# Mutating a nanobody against a ubiquinone-binding protein

The target is a ubiquinone-binding protein from Hahellaceae, or possibly one domain of it: MRTPMQMFELVNDVEAYPKFLPWCRQVAVLSAGERAMTASLTVGKGRVLHSFTTRNTLSPHESIHMQLVDGPLSRLQGTWQFKPLGAEGCRVTLSLDYGLSGRLSSFAAEPLLQSMAGEVMDAFIKRAGELY

The starting nanobody, numbered sequentially along its chain: EVQLVESGGGLVQAGGSLRLSCVASGIITDSNALAWYRQPPGNERDWVATIYQKKILYADSVKGRFTVSRDNAKNTLYLQMNSLEPEDTATYYCWDTNRKIWGQGTLVTVSS

Modelled complex:
């Protein structure tokens, strides 16, 4: 199966997202370091697009913590965790916590976020099968 | 092959100013995420600032003192450095995130 390292690297390769996440149109990495990355994601369906900028704190092969820097929400925090499952497996979890700003852009973004949250794990599992 | 060439480094007293330039041999547009990094003597390369579309981000250590701009018609990225401190002493590098290329660096030395 897939190791914590393989799944961590898949999730952390944010520039690859437009290749396999249909709601993800564009990604730019704005800063990168050993334990941190800031990225801007443009997401949407059809002509309705939203931009999210997150600062990601990295614990290599263990976790990725995402915190909103800019976007159509009052807050967004997320944590990917990658726990070993036997010698060659990995349990991947994603926790999201977000708040709406009460602005029109926040209301328009929420249905897209809910759709993406419901689909994201299956998309990454499918992508892992294509790569590994 | 696109190359990035930094210039404008030198020796300056604390409190002084310098303007760095980074000229690309290829076309740059607003969809390029362009950045400045710096490497202090004996240390790892640190992020300084990034410009992408209408967004400009700065490291906390340089906010209010450094300003990034670009001129796409000249394929040039700029870094205006004001109120320089000895801790700003480093080799400054230009980075093109899309092309994954570094410039050769330009040395900035700030004396007290």
């Amino acid at each position: 199966m897939r190791t914590p390292m393989q799944m961590f690297e898949l999730v952390n390769d944010v520039e690859a997202y437009p290749k396999f996440l249909p709601w993800c149109r564009q990604v730019a990495v704005l800063s990168a370091g050993e334990r941190a990355m800031t990225a801007s994601l443009t997401v949407g369906k059809g002509r309705v697009l939203h931009s999210f900028t997150t600062r990601n704190t990295l614990s290599p092969h263990e976790s990725i913590h995402m915190q909103l820097v800019d976007g159509p929400l009052s807050r967004l925090q997320g944590t990917w965790q990658f726990k070993p499952l036997g010698a060659e497996g990995c349990r991947v979890t994603l926790s999201l916590d977000y708040g709406l700003s009460g602005r029109l852009s926040s209301f328009a973004a929420e249905p897209l976020l809910q759709s993406m949250a419901g689909e994201v794990m299956d998309a990454f599992i499918k992508r892992a099968g294509e790569l590994y | 092959e696109v190359q990035l060439v930094e210039s404008g480094g030198g020796l300056v007293q604390a409190g002084g100013s310098l303007r760095l330039s980074c000229v690309a041999s290829g076309i740059i547009t607003d969809s390029n995420a362009l950045a400045w990094y710096r490497q202090p003597p004996g240390n790892e390369r640190d992020w300084v600032a990034t410009i992408y579309q209408k967004k400009i981000l700065y490291a906390d250590s340089v906010k209010g003192r450094f300003t990034v701009s670009r001129d796409n018609a000249k394929n040039t990225l700029y870094l205006q450095m004001n109120s320089l401190e000895p801790e700003d002493t480093a080799t400054y590098y230009c980075w093109d995130t899309n092309r994954k290329i570094w410039g050769q660096g330009t040395l900035v030395t700030v004396s007290s």

All structures and changes in binding here are a model's predictions, and none has been measured.

1. What happens when p.Tyr52Arg/p.Lys55Asp goes into the binder's CDR2? Computed binding goes down from the starting design, which remains the current lead. Binder Tyr52 ordinarily hydrogen-bonds to target Gln26 and lies against target Ala28, Leu30 and Ser40, while binder Lys55 forms a salt bridge with target Asp70. The variant cannot be placed reliably. Losing the ring and facing Asp70 with a like charge are both plausible causes.

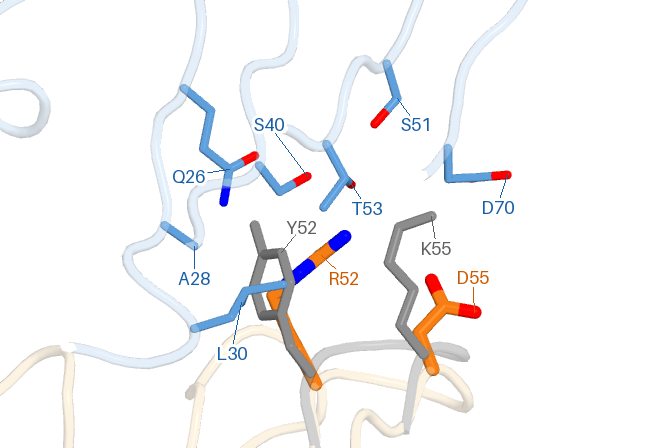
The p.Tyr52Arg/p.Lys55Asp variant is laid onto the earlier pose near target Gln26, Leu30 and Asp70, with old side chains gray, new ones orange and target residues blue. Each close-up shows one of several predicted models, with close polar atoms joined by dashes; some don't hold up in repeat predictions, and the text doesn't count them.

2. How does another CDR2 pair, p.Thr50Ile/p.Lys55Tyr, fare? It scores below the current lead. Binder Thr50 rests against target Leu30 and hydrogen-bonds to that residue's backbone. Isoleucine has no hydroxyl to offer, and tyrosine at binder position 55 has no positive charge for target Asp70. No dependable pose emerges, and either mutation could be responsible.

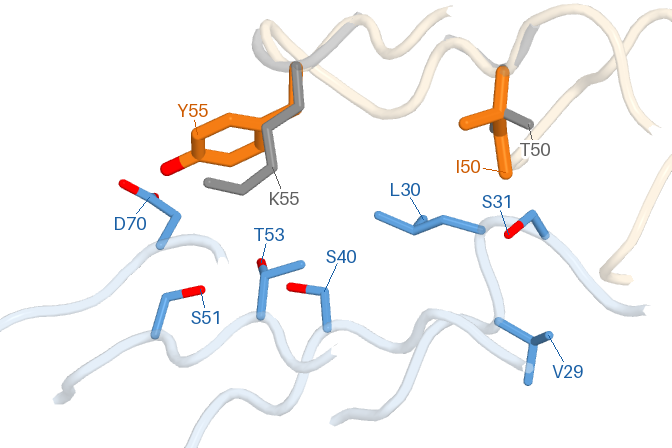
The p.Thr50Ile/p.Lys55Tyr variant is overlaid on the earlier pose beside target Leu30, Thr53 and Asp70.

3. What does p.Tyr52Phe do on its own? It is expected to hurt binding, and the current lead stays. Phenylalanine keeps the binder's aromatic ring but lacks the hydroxyl suited to hydrogen-bonding with target Gln26. That small subtraction leaves the pose uncertain, which suggests that a ring over target Ala28, Leu30 and Ser40 is not enough.

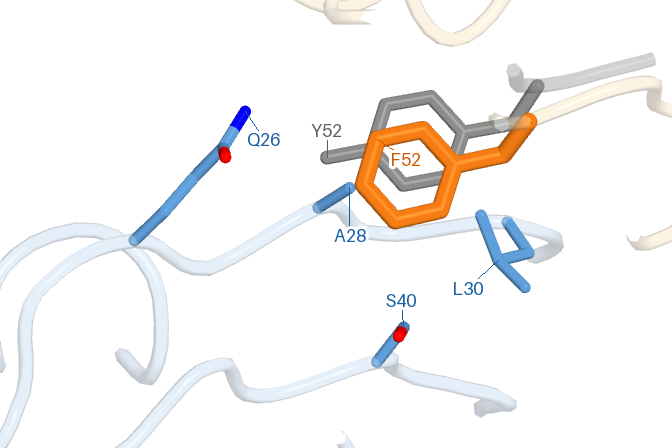
A close-up shows p.Tyr52Phe with target Gln26, Ala28, Leu30 and Ser40.

4. And p.Tyr52Trp/p.Lys100His, spanning CDR2 and CDR3? Computed binding falls, so neither is kept. Tryptophan is bulkier than binder Tyr52 and holds its hydrogen-bond donor in a different place. Histidine, shorter and mostly neutral, is an unlikely substitute for binder Lys100 in its salt bridge with Glu15 on a target helix. The model finds no convincing arrangement, and the two effects cannot be separated.

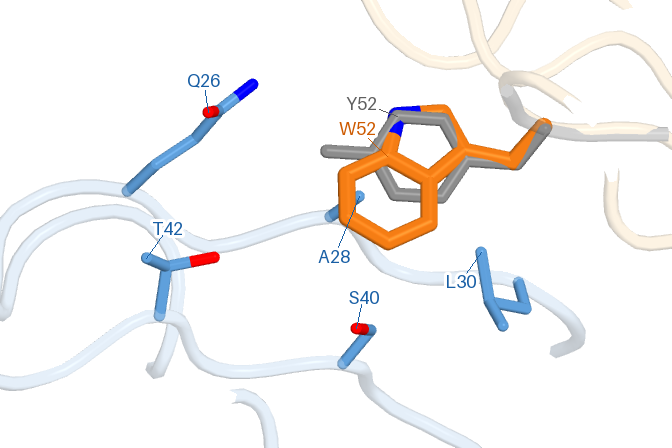
The p.Tyr52Trp side chain is superimposed on the earlier pose near target Gln26, Ala28, Leu30 and Ser40.

5. What follows from p.Thr50Trp alone? The variant scores below the current lead and is set aside. Binder Thr50 sits close enough to the target's strand to bond with the Leu30 backbone. A large indole probably cannot fit there, and it also removes the hydroxyl. The complex no longer takes a well-defined pose.

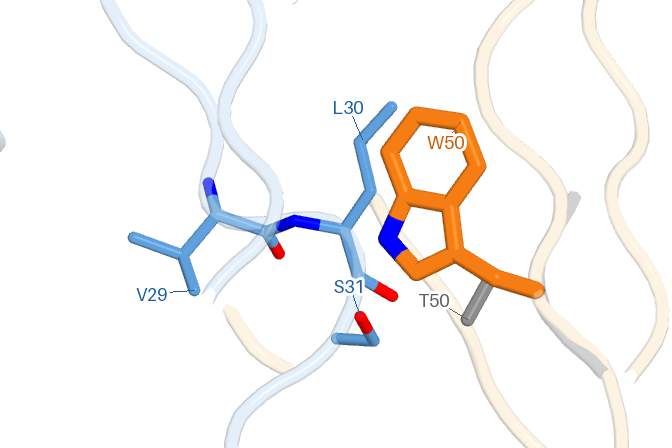
The p.Thr50Trp variant is laid onto the earlier pose next to target Val29, Leu30 and Ser31.

6. What about p.Thr97Gly in CDR3? Computed binding goes up sharply, and this becomes the current lead. Binder Thr97 presses against target Val29, whereas glycine only grazes Val29 and Glu15. Meanwhile, binder Trp95 gains contact with target Ser31. Removing the branched side chain may give the loop the room or flexibility to settle better, so a residue that touches the target is not necessarily helping.

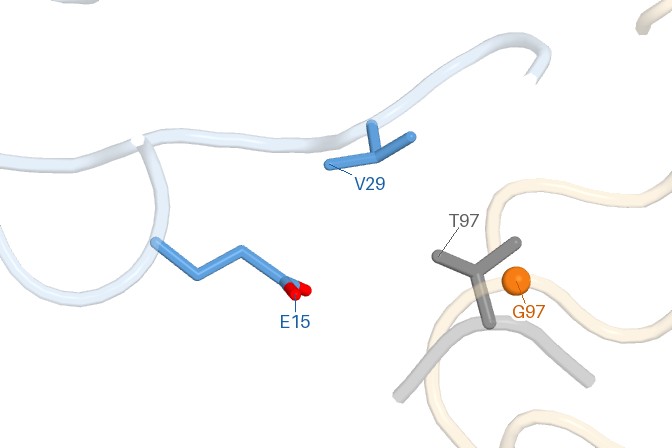
A close-up shows p.Thr97Gly with target Glu15 and Val29.

7. How do CDR1 and CDR2 respond to p.Ser31Asn/p.Thr50Ser? The pair is expected to help, and both mutations join Gly97 in the current lead. Binder Ser31 has no consistent target contact, and asparagine just reaches target Gln26. Binder Ser50 keeps threonine's hydroxyl, along with the backbone hydrogen bond and close contact at target Leu30, so the methyl group appears dispensable. These modest differences do not reveal which mutation brings the gain.

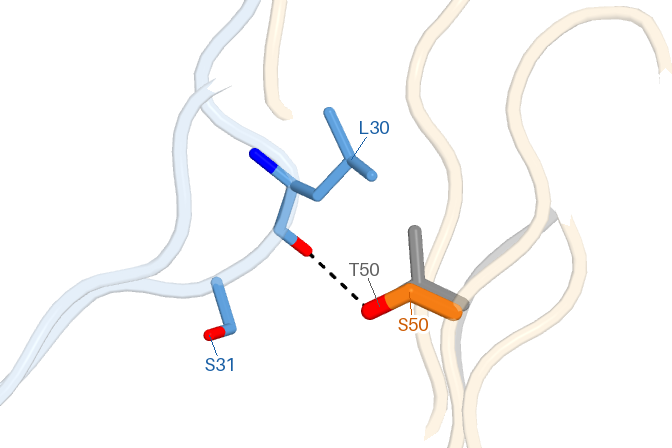
The p.Thr50Ser mutation appears beside target Leu30 and Ser31.

8. Where does p.Tyr52Val/p.Lys55Leu leave the design? It scores far below the current lead, which is retained. Valine offers neither the reach of binder Tyr52 toward target Gln26 nor its broad face over the target's strands. Leucine gives up the salt bridge to target Asp70. The pose becomes unreliable, and since round 3 shows that altering Tyr52 alone can do this, leucine need not be at fault.

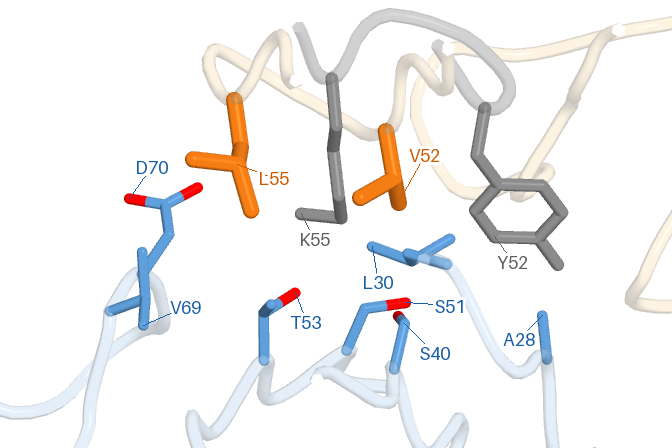
A close-up shows p.Tyr52Val/p.Lys55Leu among target Ala28, Leu30, Ser40, Thr53 and Asp70.

9. What comes of p.Ala35Asn/p.Tyr52Phe? Computed binding drops steeply, and the current lead is unchanged. Binder Ala35, in CDR1, only brushes target Leu30, and asparagine brings a larger, polar group toward that hydrophobic side chain. Phenylalanine again removes the hydroxyl that suits target Gln26. The model cannot settle on a pose, but phenylalanine does that unaided in round 3, so the effect of Asn35 remains unknown.

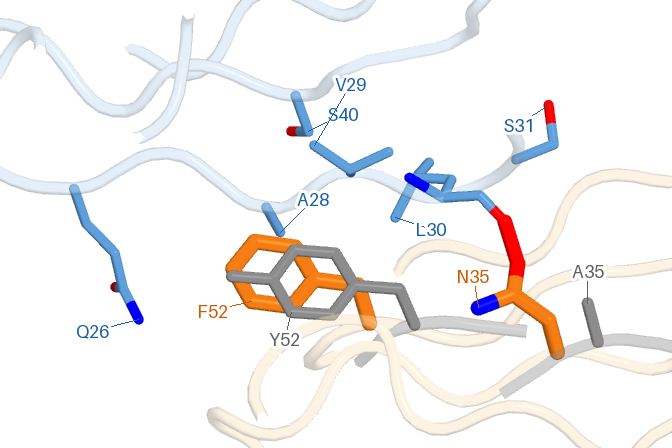
The p.Ala35Asn/p.Tyr52Phe pair is drawn with target Gln26, Ala28, Val29 and Leu30.

10. What is the effect of p.Asn31Asp/p.Leu57Met, in CDR1 and CDR2? The pair is expected to hurt considerably and is dropped. Binder Asp31 loses asparagine's faint touch on target Gln26. Binder Leu57 by now only skims target Leu30, Thr38, Thr53 and Val69, while methionine makes firmer contact with Thr38 and Val69. The new negative charge or methionine's flexibility could carry a cost, but the contacts do not explain so large a fall.

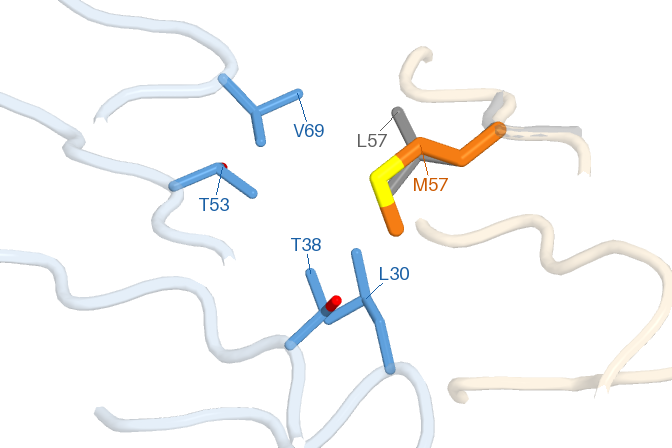
A close-up shows p.Leu57Met with target Leu30, Thr38, Thr53 and Val69.

11. How does p.Tyr52Lys/p.Leu57Ser compare? It scores well below the current lead and goes no further. A flexible, charged chain replaces the binder ring that covers target Ala28 and Leu30, and a small polar group replaces the binder leucine near target Leu30 and Thr38. No trustworthy pose remains. Both mutations plausibly weaken the hydrophobic cover over Leu30, though their shares are unknown.

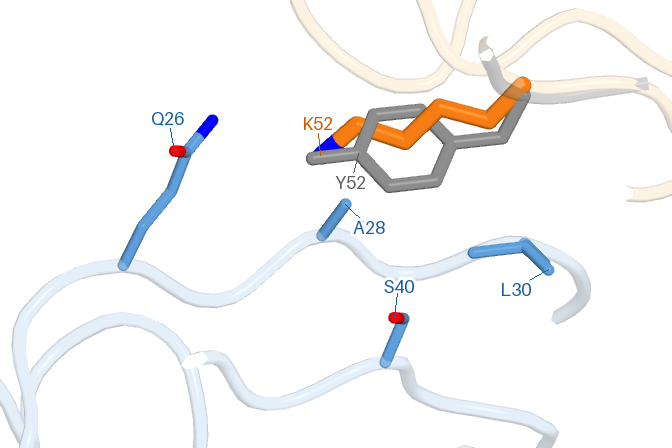
The p.Tyr52Lys side chain is overlaid on the earlier pose near target Gln26, Ala28, Leu30 and Ser40.

12. What does the single CDR1 mutation p.Asn31Phe bring? Computed binding goes down, so the current lead keeps Asn31. Like asparagine, the binder's phenylalanine makes only glancing contact with target Gln26. Elsewhere, binder Trp95 loses the contact it has with target Val29 in the current lead. The ring seems to find no useful surface at this edge and may disturb the neighboring loops.

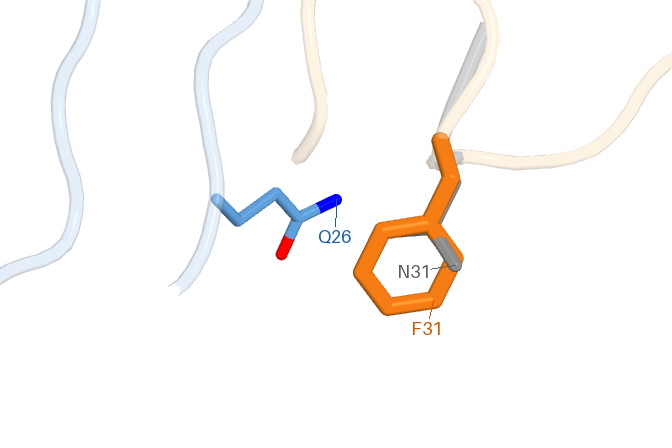
The p.Asn31Phe mutation is shown beside target Gln26.

13. What happens with p.Lys55Arg, one positive residue for another? It is expected to hurt, and Lys55 stays in the current lead. The binder's arginine preserves the salt bridge to target Asp70 and adds a hydrogen bond to target Thr53, yet binder Trp95 again loses its contact with target Val29. The larger head group may shift how the nanobody sits, at a cost the added bond does not repay.

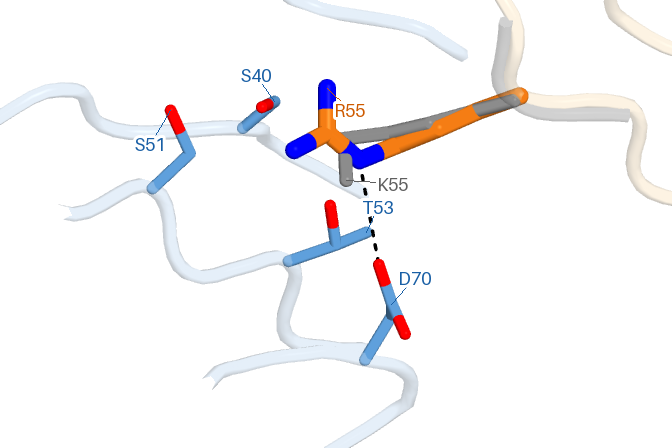
A close-up shows p.Lys55Arg with target Ser40, Ser51, Thr53 and Asp70.

14. And the CDR2 pair p.Lys55Leu/p.Leu57Ile? It scores above the current lead and takes its place. Binder Leu55 trades the salt bridge for close contact with target Thr53 and Asp70. Binder Ile57 fits against target Leu30 and Thr38, which leucine only skims. Compact aliphatic side chains may suit this stretch of sheet, and exposed salt bridges often contribute little because water competes for the charges. Neither mutation is isolated, so the credit is shared.

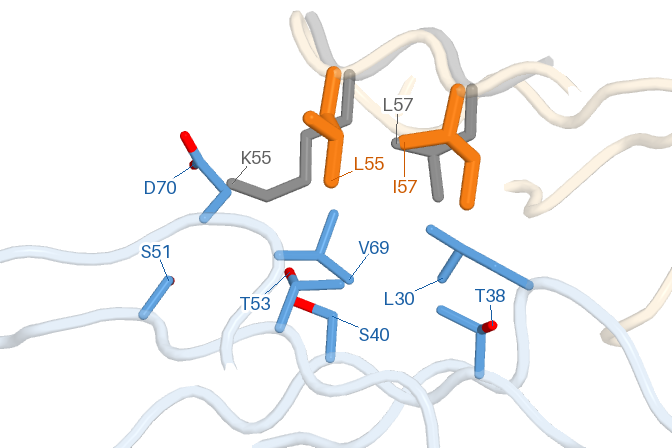
The p.Lys55Leu/p.Leu57Ile pair is drawn with target Leu30, Thr38, Thr53 and Asp70.

15. What does p.Leu55Tyr do from here? Computed binding goes down by a wide margin, and leucine is kept. The binder's tyrosine still lies against target Asp70 but loses leucine's contact with target Thr53, and binder Ala33 in CDR1 comes away from target Leu30. The long, rigid ring probably fits poorly enough to unsettle other parts of the interface.

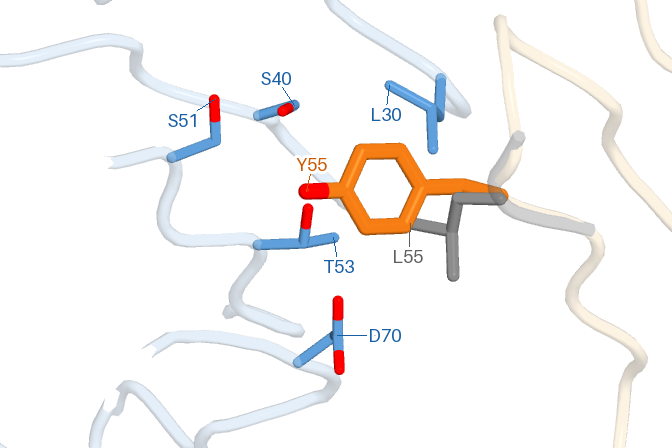
A close-up shows p.Leu55Tyr with target Leu30, Thr53 and Asp70.

16. How does p.Ser50Glu turn out? It is expected to hurt badly, leaving the current lead in place. Binder Ser50 hydrogen-bonds to the backbone of target Leu30, whereas with glutamate the model cannot position the binder with any assurance. A longer, charged side chain is likely hard to bury beside that leucine. Together with rounds 2 and 5, this points to a tight site suited to a small hydroxyl-bearing residue.

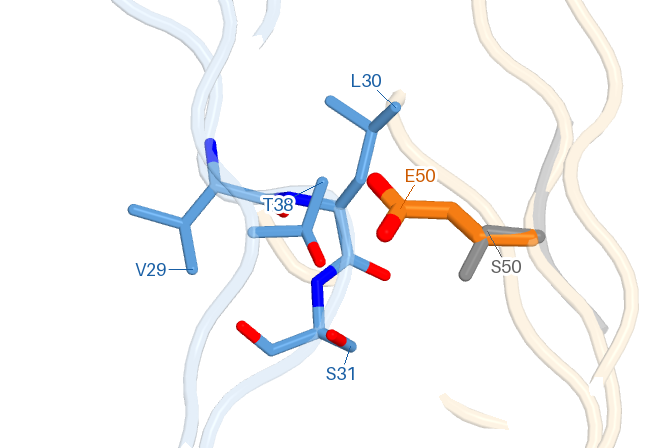
The p.Ser50Glu variant is laid onto the earlier pose near target Val29, Leu30, Ser31 and Thr38.

17. What about p.Leu55Asn? The variant scores below the current lead, which keeps Leu55. The binder's asparagine hydrogen-bonds to target Thr53 and Asp70 and stays against Asp70, but gives up leucine's snug contact with Thr53. Those bonds may merely replace bonds to water. As with arginine, added polar contacts at this position do not improve predicted binding.

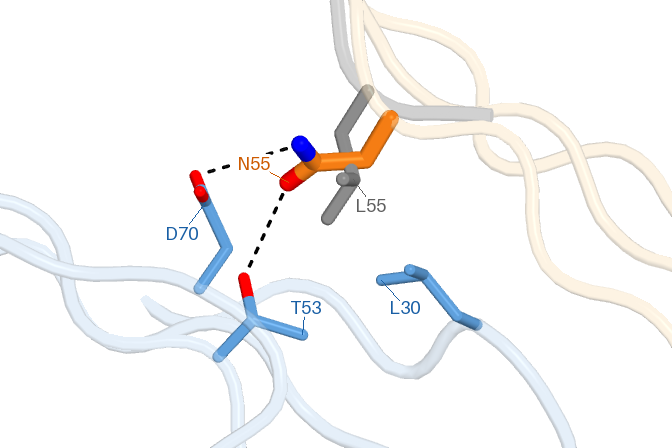
A close-up shows p.Leu55Asn with target Leu30, Thr53 and Asp70.

The best design overall comes from round 14 and carries p.Ser31Asn/p.Thr50Ser/p.Lys55Leu/p.Leu57Ile/p.Thr97Gly. Its computed binding is far above that of the start, and its interface is predicted with confidence.

Its sequence is: EVQLVESGGGLVQAGGSLRLSCVASGIITDNNALAWYRQPPGNERDWVASIYQKLIIYADSVKGRFTVSRDNAKNTLYLQMNSLEPEDTATYYCWDGNRKIWGQGTLVTVSS

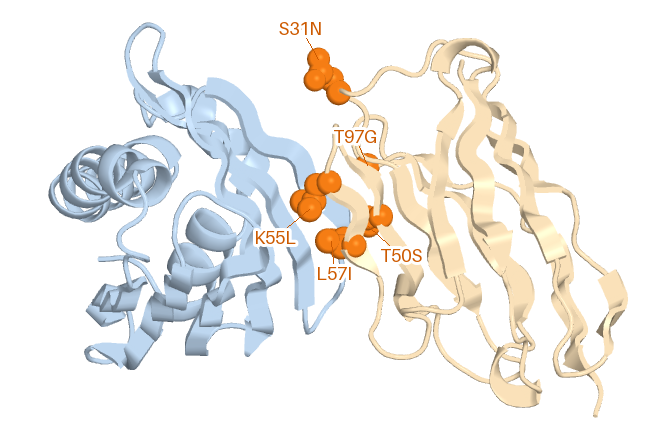
The final complex shows the target in pale blue and the binder in pale orange, with side chains that differ from the start as orange spheres.

So what does this target want? The predictions favor a binder that surrounds target Leu30, here with Ala33, Ser50, Tyr52 and Ile57. Binder position 52 calls for tyrosine, with its ring against the strands and its hydrogen bond to target Gln26. Position 50 calls for serine or threonine, bonding to the target's Leu30 backbone. Binder positions 55 and 57 do best as a compact aliphatic pair, leucine against target Thr53 and Asp70 and isoleucine against target Leu30 and Thr38. Glycine is favored at binder position 97, and asparagine over phenylalanine at 31.

Around this core, binder Trp47 and Trp95 meet target Ser31, framework Tyr37 hydrogen-bonds to the backbone of target Ala32, and binder Lys100 pairs with target Glu15, though none of these is tested alone. The predictions argue against replacing binder Tyr52, putting bulk or charge at position 50, and placing tyrosine at 55 or choosing a residue there merely for extra hydrogen bonds.